# Substitutions in a nanobody against Protein yippee-like

The target, Protein yippee-like: MAEVVGPRIYSCYNCRNHVCLHDDIISKAFQGRHGRAFLFSHAMNIVVGPKEDRQLMTGLHTVADIYCGDCREVLGWKYERAYEETQKYKEGKFIFEKSKITKENW

The starting nanobody, numbered sequentially rather than by an antibody scheme: QVKLEESGGGLVQAGGSLRLSCAASGRTFSINTMGWFRQTPGKERELVAAITVLSGEPHYADSVKGRFTISRDNAKSTVYLQMNSLKPEDTAVYYCAAEPSPNEPKYWGPGTQVTVSS

Predicted complex (target, then binder):
């Protein structure tokens, strides 16, 4: 009998809404306000907040906070635009702070 | 809160070298990027070099590429700027900076003077 292995889901820490997948992690080399943060290629069941331009030490970026679609807790941010070539891998990608997400049954 | 403290500045002749250090303390776990800016009187601070804390990827201003090297130690609470082939136009106050998440302002050190005599 083969065991079916489903996707490794992260859920919102507050309301357990499914928001991202472990297999979508692009980079673990980020930090947020409360420690480690991961860059994800995709997000689900979230709301993207207002865009803001930020002059980071790695160049100009446009960023927006992301919120849980159900409970509206802030879960991280989205890189809407990155103007430096070395930073373009972040465009359209999502940061989730580890303290704001939890593993769902894995 | 993060506290930054620079050291290693001073007077040097053109063509010489200096090594700057910046020690970080406090909530350093929230810092994505550290590095240096420099400022001369009457001008805005300009980026010199930065390093991403977790990946170690360096970034340099064009004016210092090939002459300056940014690095961090294994403890990751201290970053270094090795400044070689110094020119009089490198004369400035050098400020250590630490950048948390994009939605937070940078932290700044008090600055250290670098003077390059011709």
């Amino acid at each position: 009998m083969a065991e079916v292995v489903g996707p490794r889901i992260y859920s919102c820490y507050n309301c357990r809404n499914h928001v991202c997948l472990h297999d979508d992690i692009i980079s673990k080399a980020f930090q947020g306000r409360h420690g480690r943060a991961f860059l994800f290629s995709h997000a689900m069941n979230i709301v993207v907040g207002p865009k803001e331009d930020r002059q980071l030490m790695t160049g100009l970026h446009t960023v927006a906070d992301i919120y849980c679609g159900d409970c509206r807790e802030v879960l991280g941010w989205k890189y809407e635009r990155a103007y430096e070539e070395t930073q373009k891998y972040k465009e359209g990608k999502f940061i989730f702070e580890k303290s704001k997400i939890t593993k769902e049954n894995w | 809160q993060v506290k930054l403290e620079e050291s290693g500045g001073g007077l040097v002749q053109a063509g010489g070298s200096l090594r700057l250090s910046c020690a970080a303390s406090g909530r350093t776990f929230s810092i994505n990027t550290m590095g240096w800016f420099r400022q001369t009187p009457g001008k805005e601070r300009e980026l010199v070099a930065a390093i991403t804390v977790l990946s170690g990827e360096p970034h340099y201003a064009d004016s210092v590429k090939g002459r300056f090297t940014i690095s961090r130690d294994n403890a990751k609470s201290t970053v270094y700027l090795q400044m070689n082939s110094l020119k009089p136009e490198d004369t400035a106050v050098y400020y250590c900076a630490a950048e948390p998440s994009p939605n937070e302002p940078k932290y700044w050190g008090p600055g250290t003077q670098v003077t390059v005599s011709s």

Every structure described here, and the effect of every sequence change, was inferred by computation rather than measured.

## T33H

In our computational screen, T33H was predicted to weaken binding. The binder's Thr33, in CDR1, rested against target Met57. Histidine kept that contact and also reached target Thr58, but its ring may have been too bulky for the space. The starting design remained the incumbent, the best design so far.

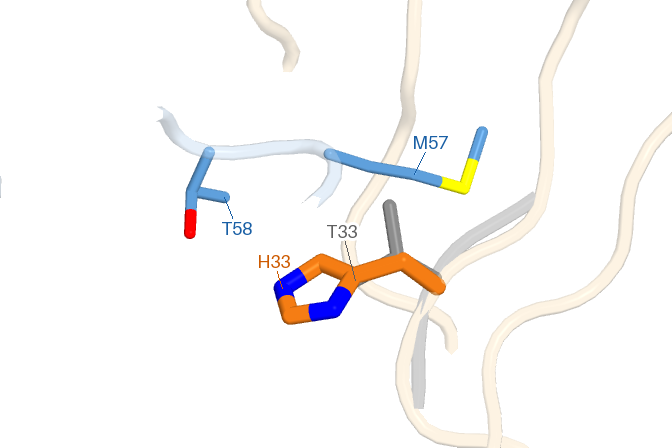
T33H beside target Met57 and Thr58, with the old side chain gray, the new one orange and target residues blue. Dashes in these pictures mark polar contacts in a single prediction; some don't hold up in repeat predictions, and the text doesn't count them.

## A50S

Of the incumbent and the A50S mutant, neither was predicted to be the better binder. Ala50, in CDR2, also lay against target Met57. Serine preserved the contact and added a hydrogen bond to the Met57 backbone, which perhaps only repaid the cost of stripping water from the hydroxyl. Alanine stayed.

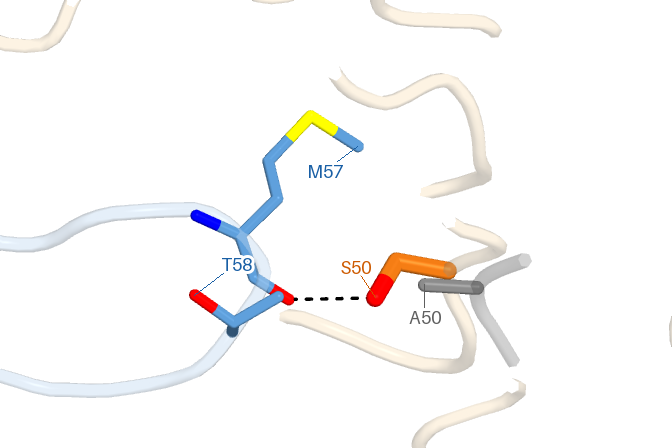
A50S with target Met57 and Thr58.

## K106F

As a result of K106F, predicted affinity was gained. Lys106, in CDR3, had hydrogen-bonded to the backbone of target Gln55 and touched Met57. Phenylalanine gave up that bond and settled against both Leu56 and Met57 of the target, while binder Ala97 lost its packing with Met57. Covering these hydrophobic side chains with an aromatic ring probably outweighed the losses. This mutant became the incumbent.

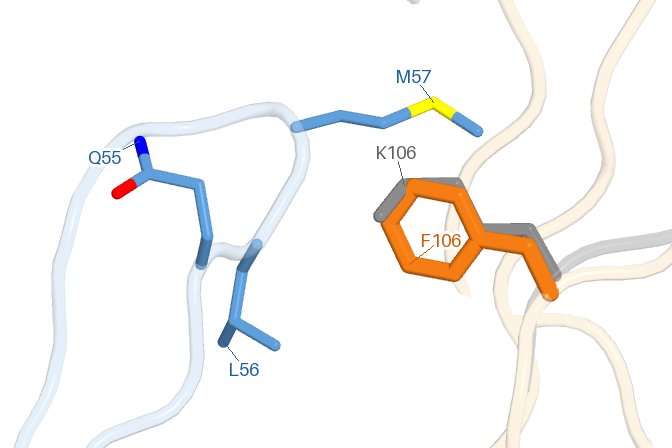
K106F with target Gln55, Leu56 and Met57.

## V53Y

Consider V53Y, which was computed to worsen binding. Val53, in CDR2, only grazed target Gln31, whereas tyrosine leaned fully against it. The added contact did not explain the decline, and valine was retained.

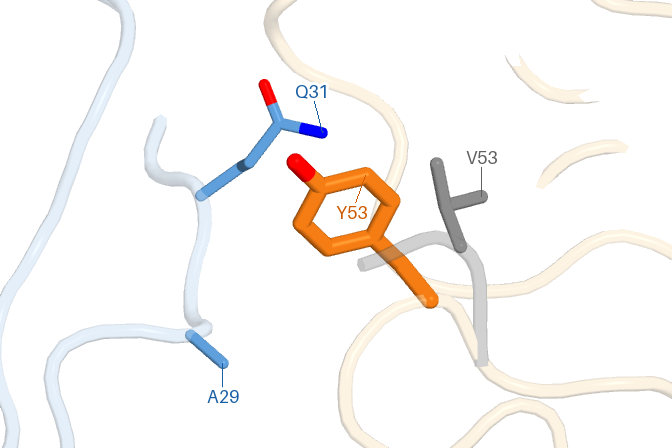
V53Y with target Ala29 and Gln31.

## G35I

Against the target, G35I made for a far worse predicted binder. The binder's Gly35, in CDR1, lay just within reach of target Met57, and the mutant could not be placed reliably on the target. Having no side chain, glycine may have left room for the methionine that isoleucine took away. The substitution was dropped.

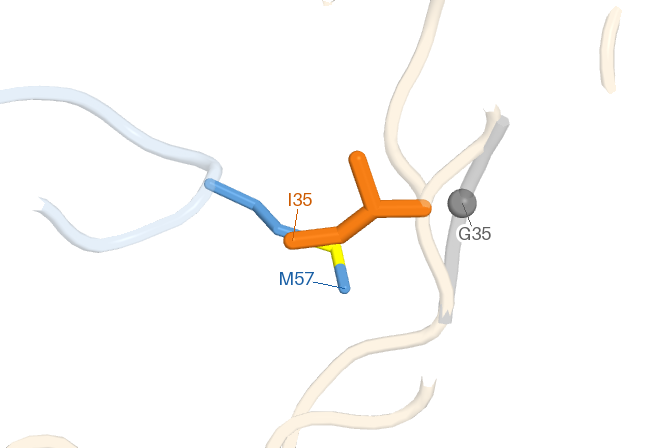
G35I near target Met57, with the mutant laid onto the earlier design's pose.

## A50V

A change was made to the binder, A50V, and the predicted outcome was a steep decline. Alanine had sat against target Met57; with valine, no dependable binding arrangement emerged. Since serine had been tolerated, the likely problem was valine's larger, branched shape. The incumbent stood.

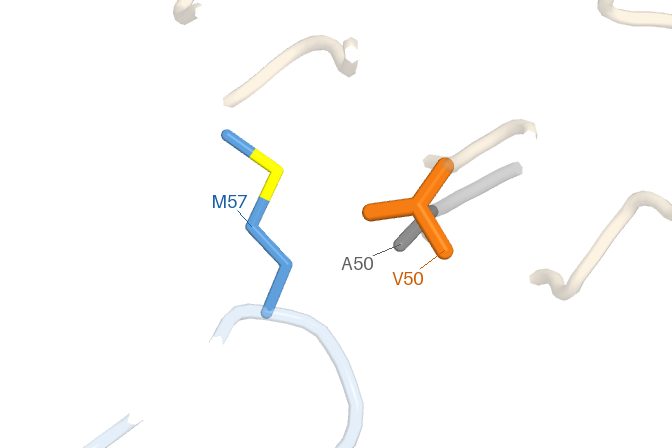
A50V with target Met57.

## L54Y/A98V/P102L

In our screen, L54Y/A98V/P102L was predicted to weaken binding greatly. In the incumbent, CDR2 Leu54 covered target Ala29, Phe30 and Gln31, and CDR3 Ala98 brushed target Met57. Pro102, also in CDR3, nestled against target Leu56, Val63, Trp77 and Tyr79, with a hydrogen bond from its backbone to target Arg54. The mutant's placement was uncertain, and no single substitution could be blamed. None was kept.

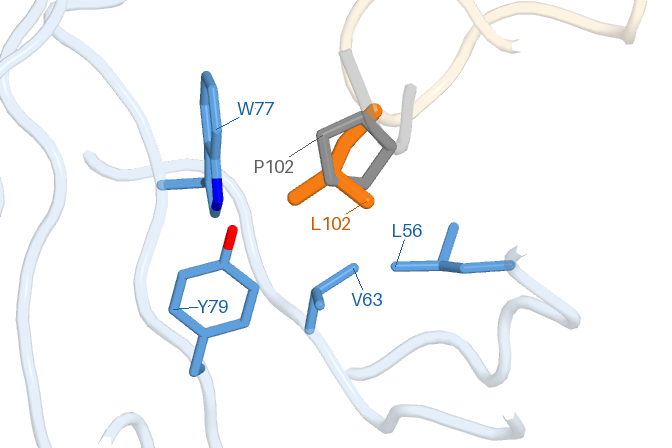
P102L with target Leu56, Val63, Trp77 and Tyr79.

## F29Y/M34I/F106I

Of the incumbent and the F29Y/M34I/F106I mutant, the better predicted binder was by far the incumbent. In CDR1, Phe29 had touched target Gly35 and Met34 had skimmed target Met57, while CDR3 Phe106 covered target Leu56 and Met57. The mutant gave no trustworthy complex and was discarded. Losing the ring at position 106 may have contributed, but that substitution was not tested alone.

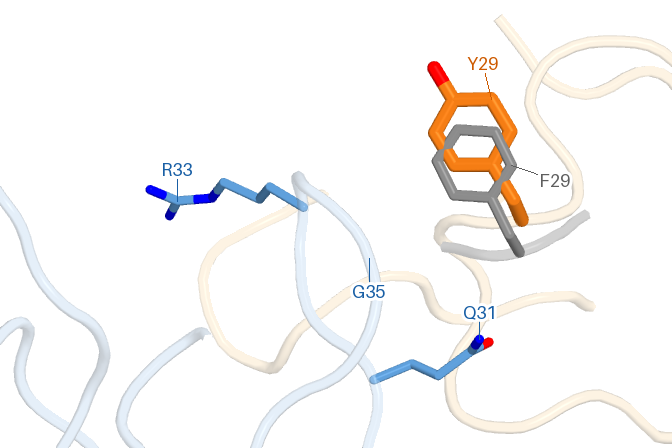
F29Y with target Gln31, Arg33 and Gly35.

## S55A

With S55A, modelled affinity was gained. Serine and alanine at this CDR2 position both made only glancing contact with target Ala29, so the contacts offered no explanation. S55A joined K106F in the incumbent.

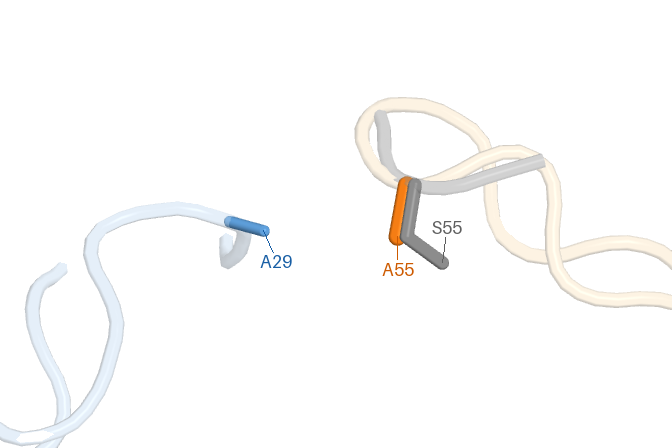
S55A with target Ala29.

## P100I

Consider P100I, which was expected to leave binding about the same. Pro100, in CDR3, had no consistent partner, whereas isoleucine reached target Gly32 and Arg33. Elsewhere, binder Phe29 gained contact with target Gly35 and binder Leu54 with target Arg36, but binder Asn32 lost its packing against target Gln31. The gains may have been offset by that loss or by giving up proline's rigidity. Proline stayed.

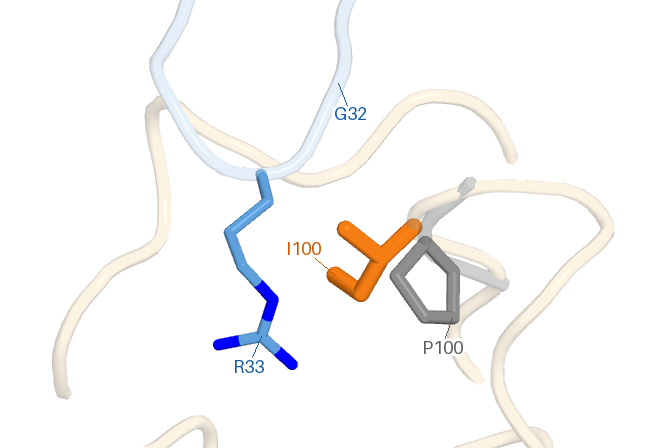
P100I with target Gly32 and Arg33.

## A50V on the S55A background

Tried on the updated incumbent, A50V made for a far worse binder in the prediction. This time valine could be seen against target Met57, but the binder's framework Leu47 lost its own contact with that residue. This suggested crowding: enlarging one wall of a snug pocket can push its occupant away from another. Alanine was again retained.

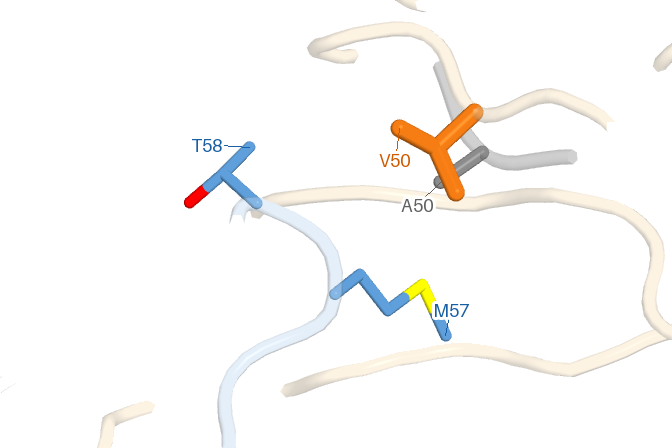
A50V with target Met57 and Thr58.

## P102E

The binder received P102E, and the computed outcome was a large decline. Proline had fitted against target Leu56, Val63 and Trp77. Glutamate kept the backbone hydrogen bond to target Arg54 but left that hydrophobic patch, forming a salt bridge with target Arg33.

The binder also shifted. Its Ala55 met target Ala29, and its Asn103 touched target Arg54 and hydrogen-bonded to target Glu52. Meanwhile, CDR1 lost the contacts of Phe29 with target His34 and Ser30 with target Arg33, along with Asn32's hydrogen bond to the target Gln31 backbone. A new charge pair apparently could not replace the nonpolar fit and the CDR1 contacts. The incumbent was unchanged.

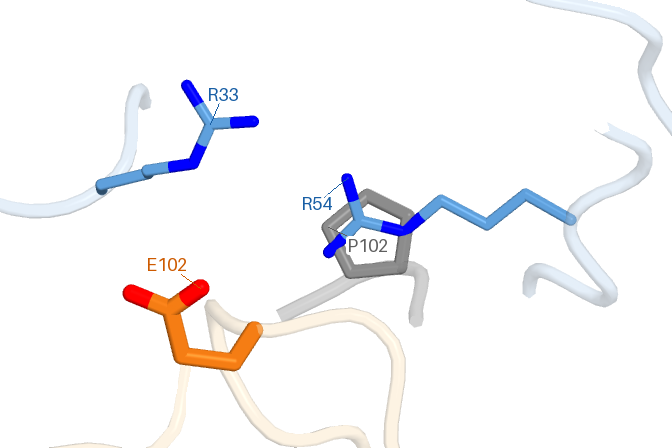
P102E with target Arg33 and Arg54, the old binder laid onto the new pose.

## T33V/T52E/N103S

In our screen, T33V/T52E/N103S was predicted to strengthen binding. In CDR1, Val33 kept threonine's contact with target Met57, offering a similar shape without the hydroxyl. In CDR2, Glu52 reached target Thr58, where threonine had made no lasting contact. In CDR3, Ser103 gave up asparagine's hydrogen bond to target Asp65 and only brushed that residue and target Arg54. Binder Glu99 also lost its packing with Met57.

A less polar setting for Met57 and the added Thr58 contact were both plausible benefits, but their effects could not be separated. All three substitutions entered the incumbent.

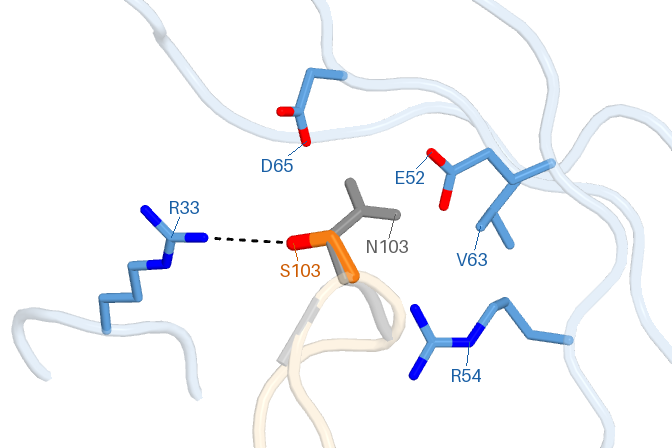
N103S with target Arg33, Glu52, Arg54, Val63 and Asp65.

## L54Y/A98Y/S103P

Between the incumbent and the L54Y/A98Y/S103P mutant, the prediction strongly favored the incumbent. Binder Leu54 had lain across target Ala29, Phe30 and Gln31, while Ala98 grazed target Met57 and Ser103 grazed target Arg54 and Asp65. The mutant could not be positioned with confidence and was set aside. Either bulky tyrosine, or a proline constraining CDR3, could have been responsible. L54Y had now appeared in two poor combinations, but never alone.

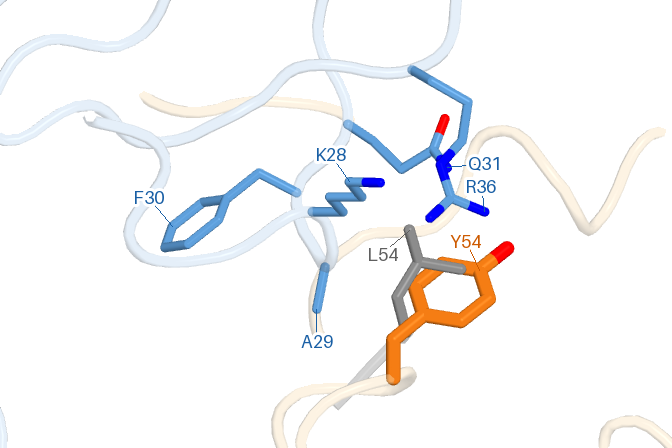
L54Y with target Lys28, Ala29, Phe30, Gln31 and Arg36.

## S101T

As a result of S101T, predicted affinity rose. Ser101, in CDR3, touched target Trp77. Threonine held that contact and extended to target Gly32 and Arg33, so its extra methyl group probably filled a small gap. This mutant became the incumbent.

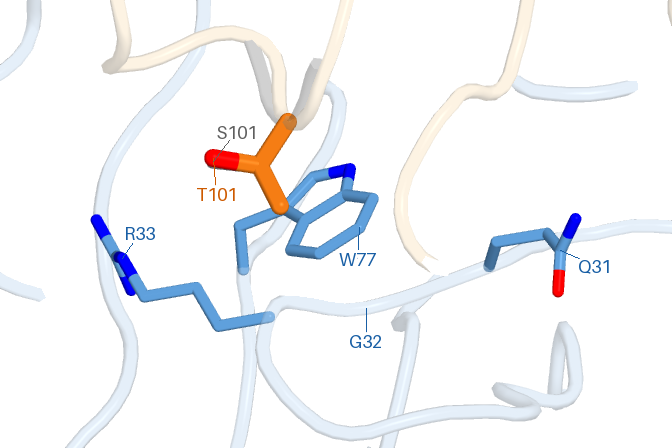
S101T with target Gln31, Gly32, Arg33 and Trp77.

## A97L

Consider A97L, which was predicted to worsen binding sharply. Ala97, at the base of CDR3, only just reached target Met57, whereas leucine pressed against it. As at binder positions 35 and 50, added bulk probably crowded the methionine, even though the chemistry was hydrophobic on both sides. Alanine was kept.

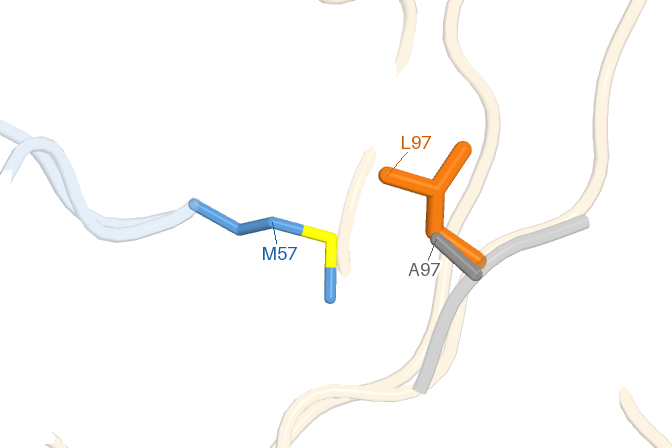
A97L with target Met57.

## T33V/T52E/S55A/S101T/N103S/F106 together

The best design overall carried T33V/T52E/S55A/S101T/N103S/K106F. It was predicted to bind far better than the starting nanobody, and its interface was modelled with confidence.

Its sequence: QVKLEESGGGLVQAGGSLRLSCAASGRTFSINVMGWFRQTPGKERELVAAIEVLAGEPHYADSVKGRFTISRDNAKSTVYLQMNSLKPEDTAVYYCAAEPTPSEPFYWGPGTQVTVSS

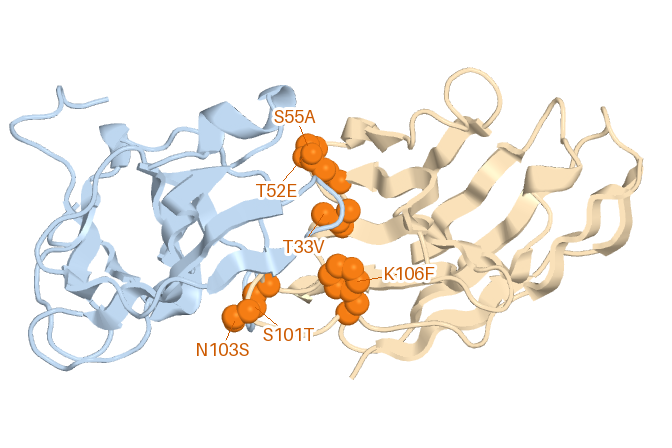
The whole final complex, with the target pale blue, the binder pale orange and side chains that differ from the start as orange spheres.

## What the predictions favored

Above all, the predictions favored a fitted, largely nonpolar pocket for target Met57, lined by binder Val33, Phe37, Leu47, Ala50 and Phe106, with binder Glu99 hydrogen-bonding to the methionine's backbone. An aromatic ring at 106, also covering target Leu56, was preferred to lysine. Binder positions 35, 50 and 97 did best when small, and binder Glu52 and His59 lay against neighboring target Thr58.

At the target's Leu56, Val63 and Trp77 patch, the predictions favored compact, nonpolar proline at binder position 102, with threonine beside it at 101. Along the target loop from Ala29 to Arg36, the best design kept Leu54's packing and the CDR1 hydrogen bonds to target Gln31, while binder Ser103 hydrogen-bonded to target Arg33.

The changes to avoid were added bulk at binder positions 35, 50 and 97, histidine at 33, tyrosine at 53 and glutamate at 102. Extra contacts alone did not reliably improve predicted binding; they seemed to help when the existing fit was largely preserved.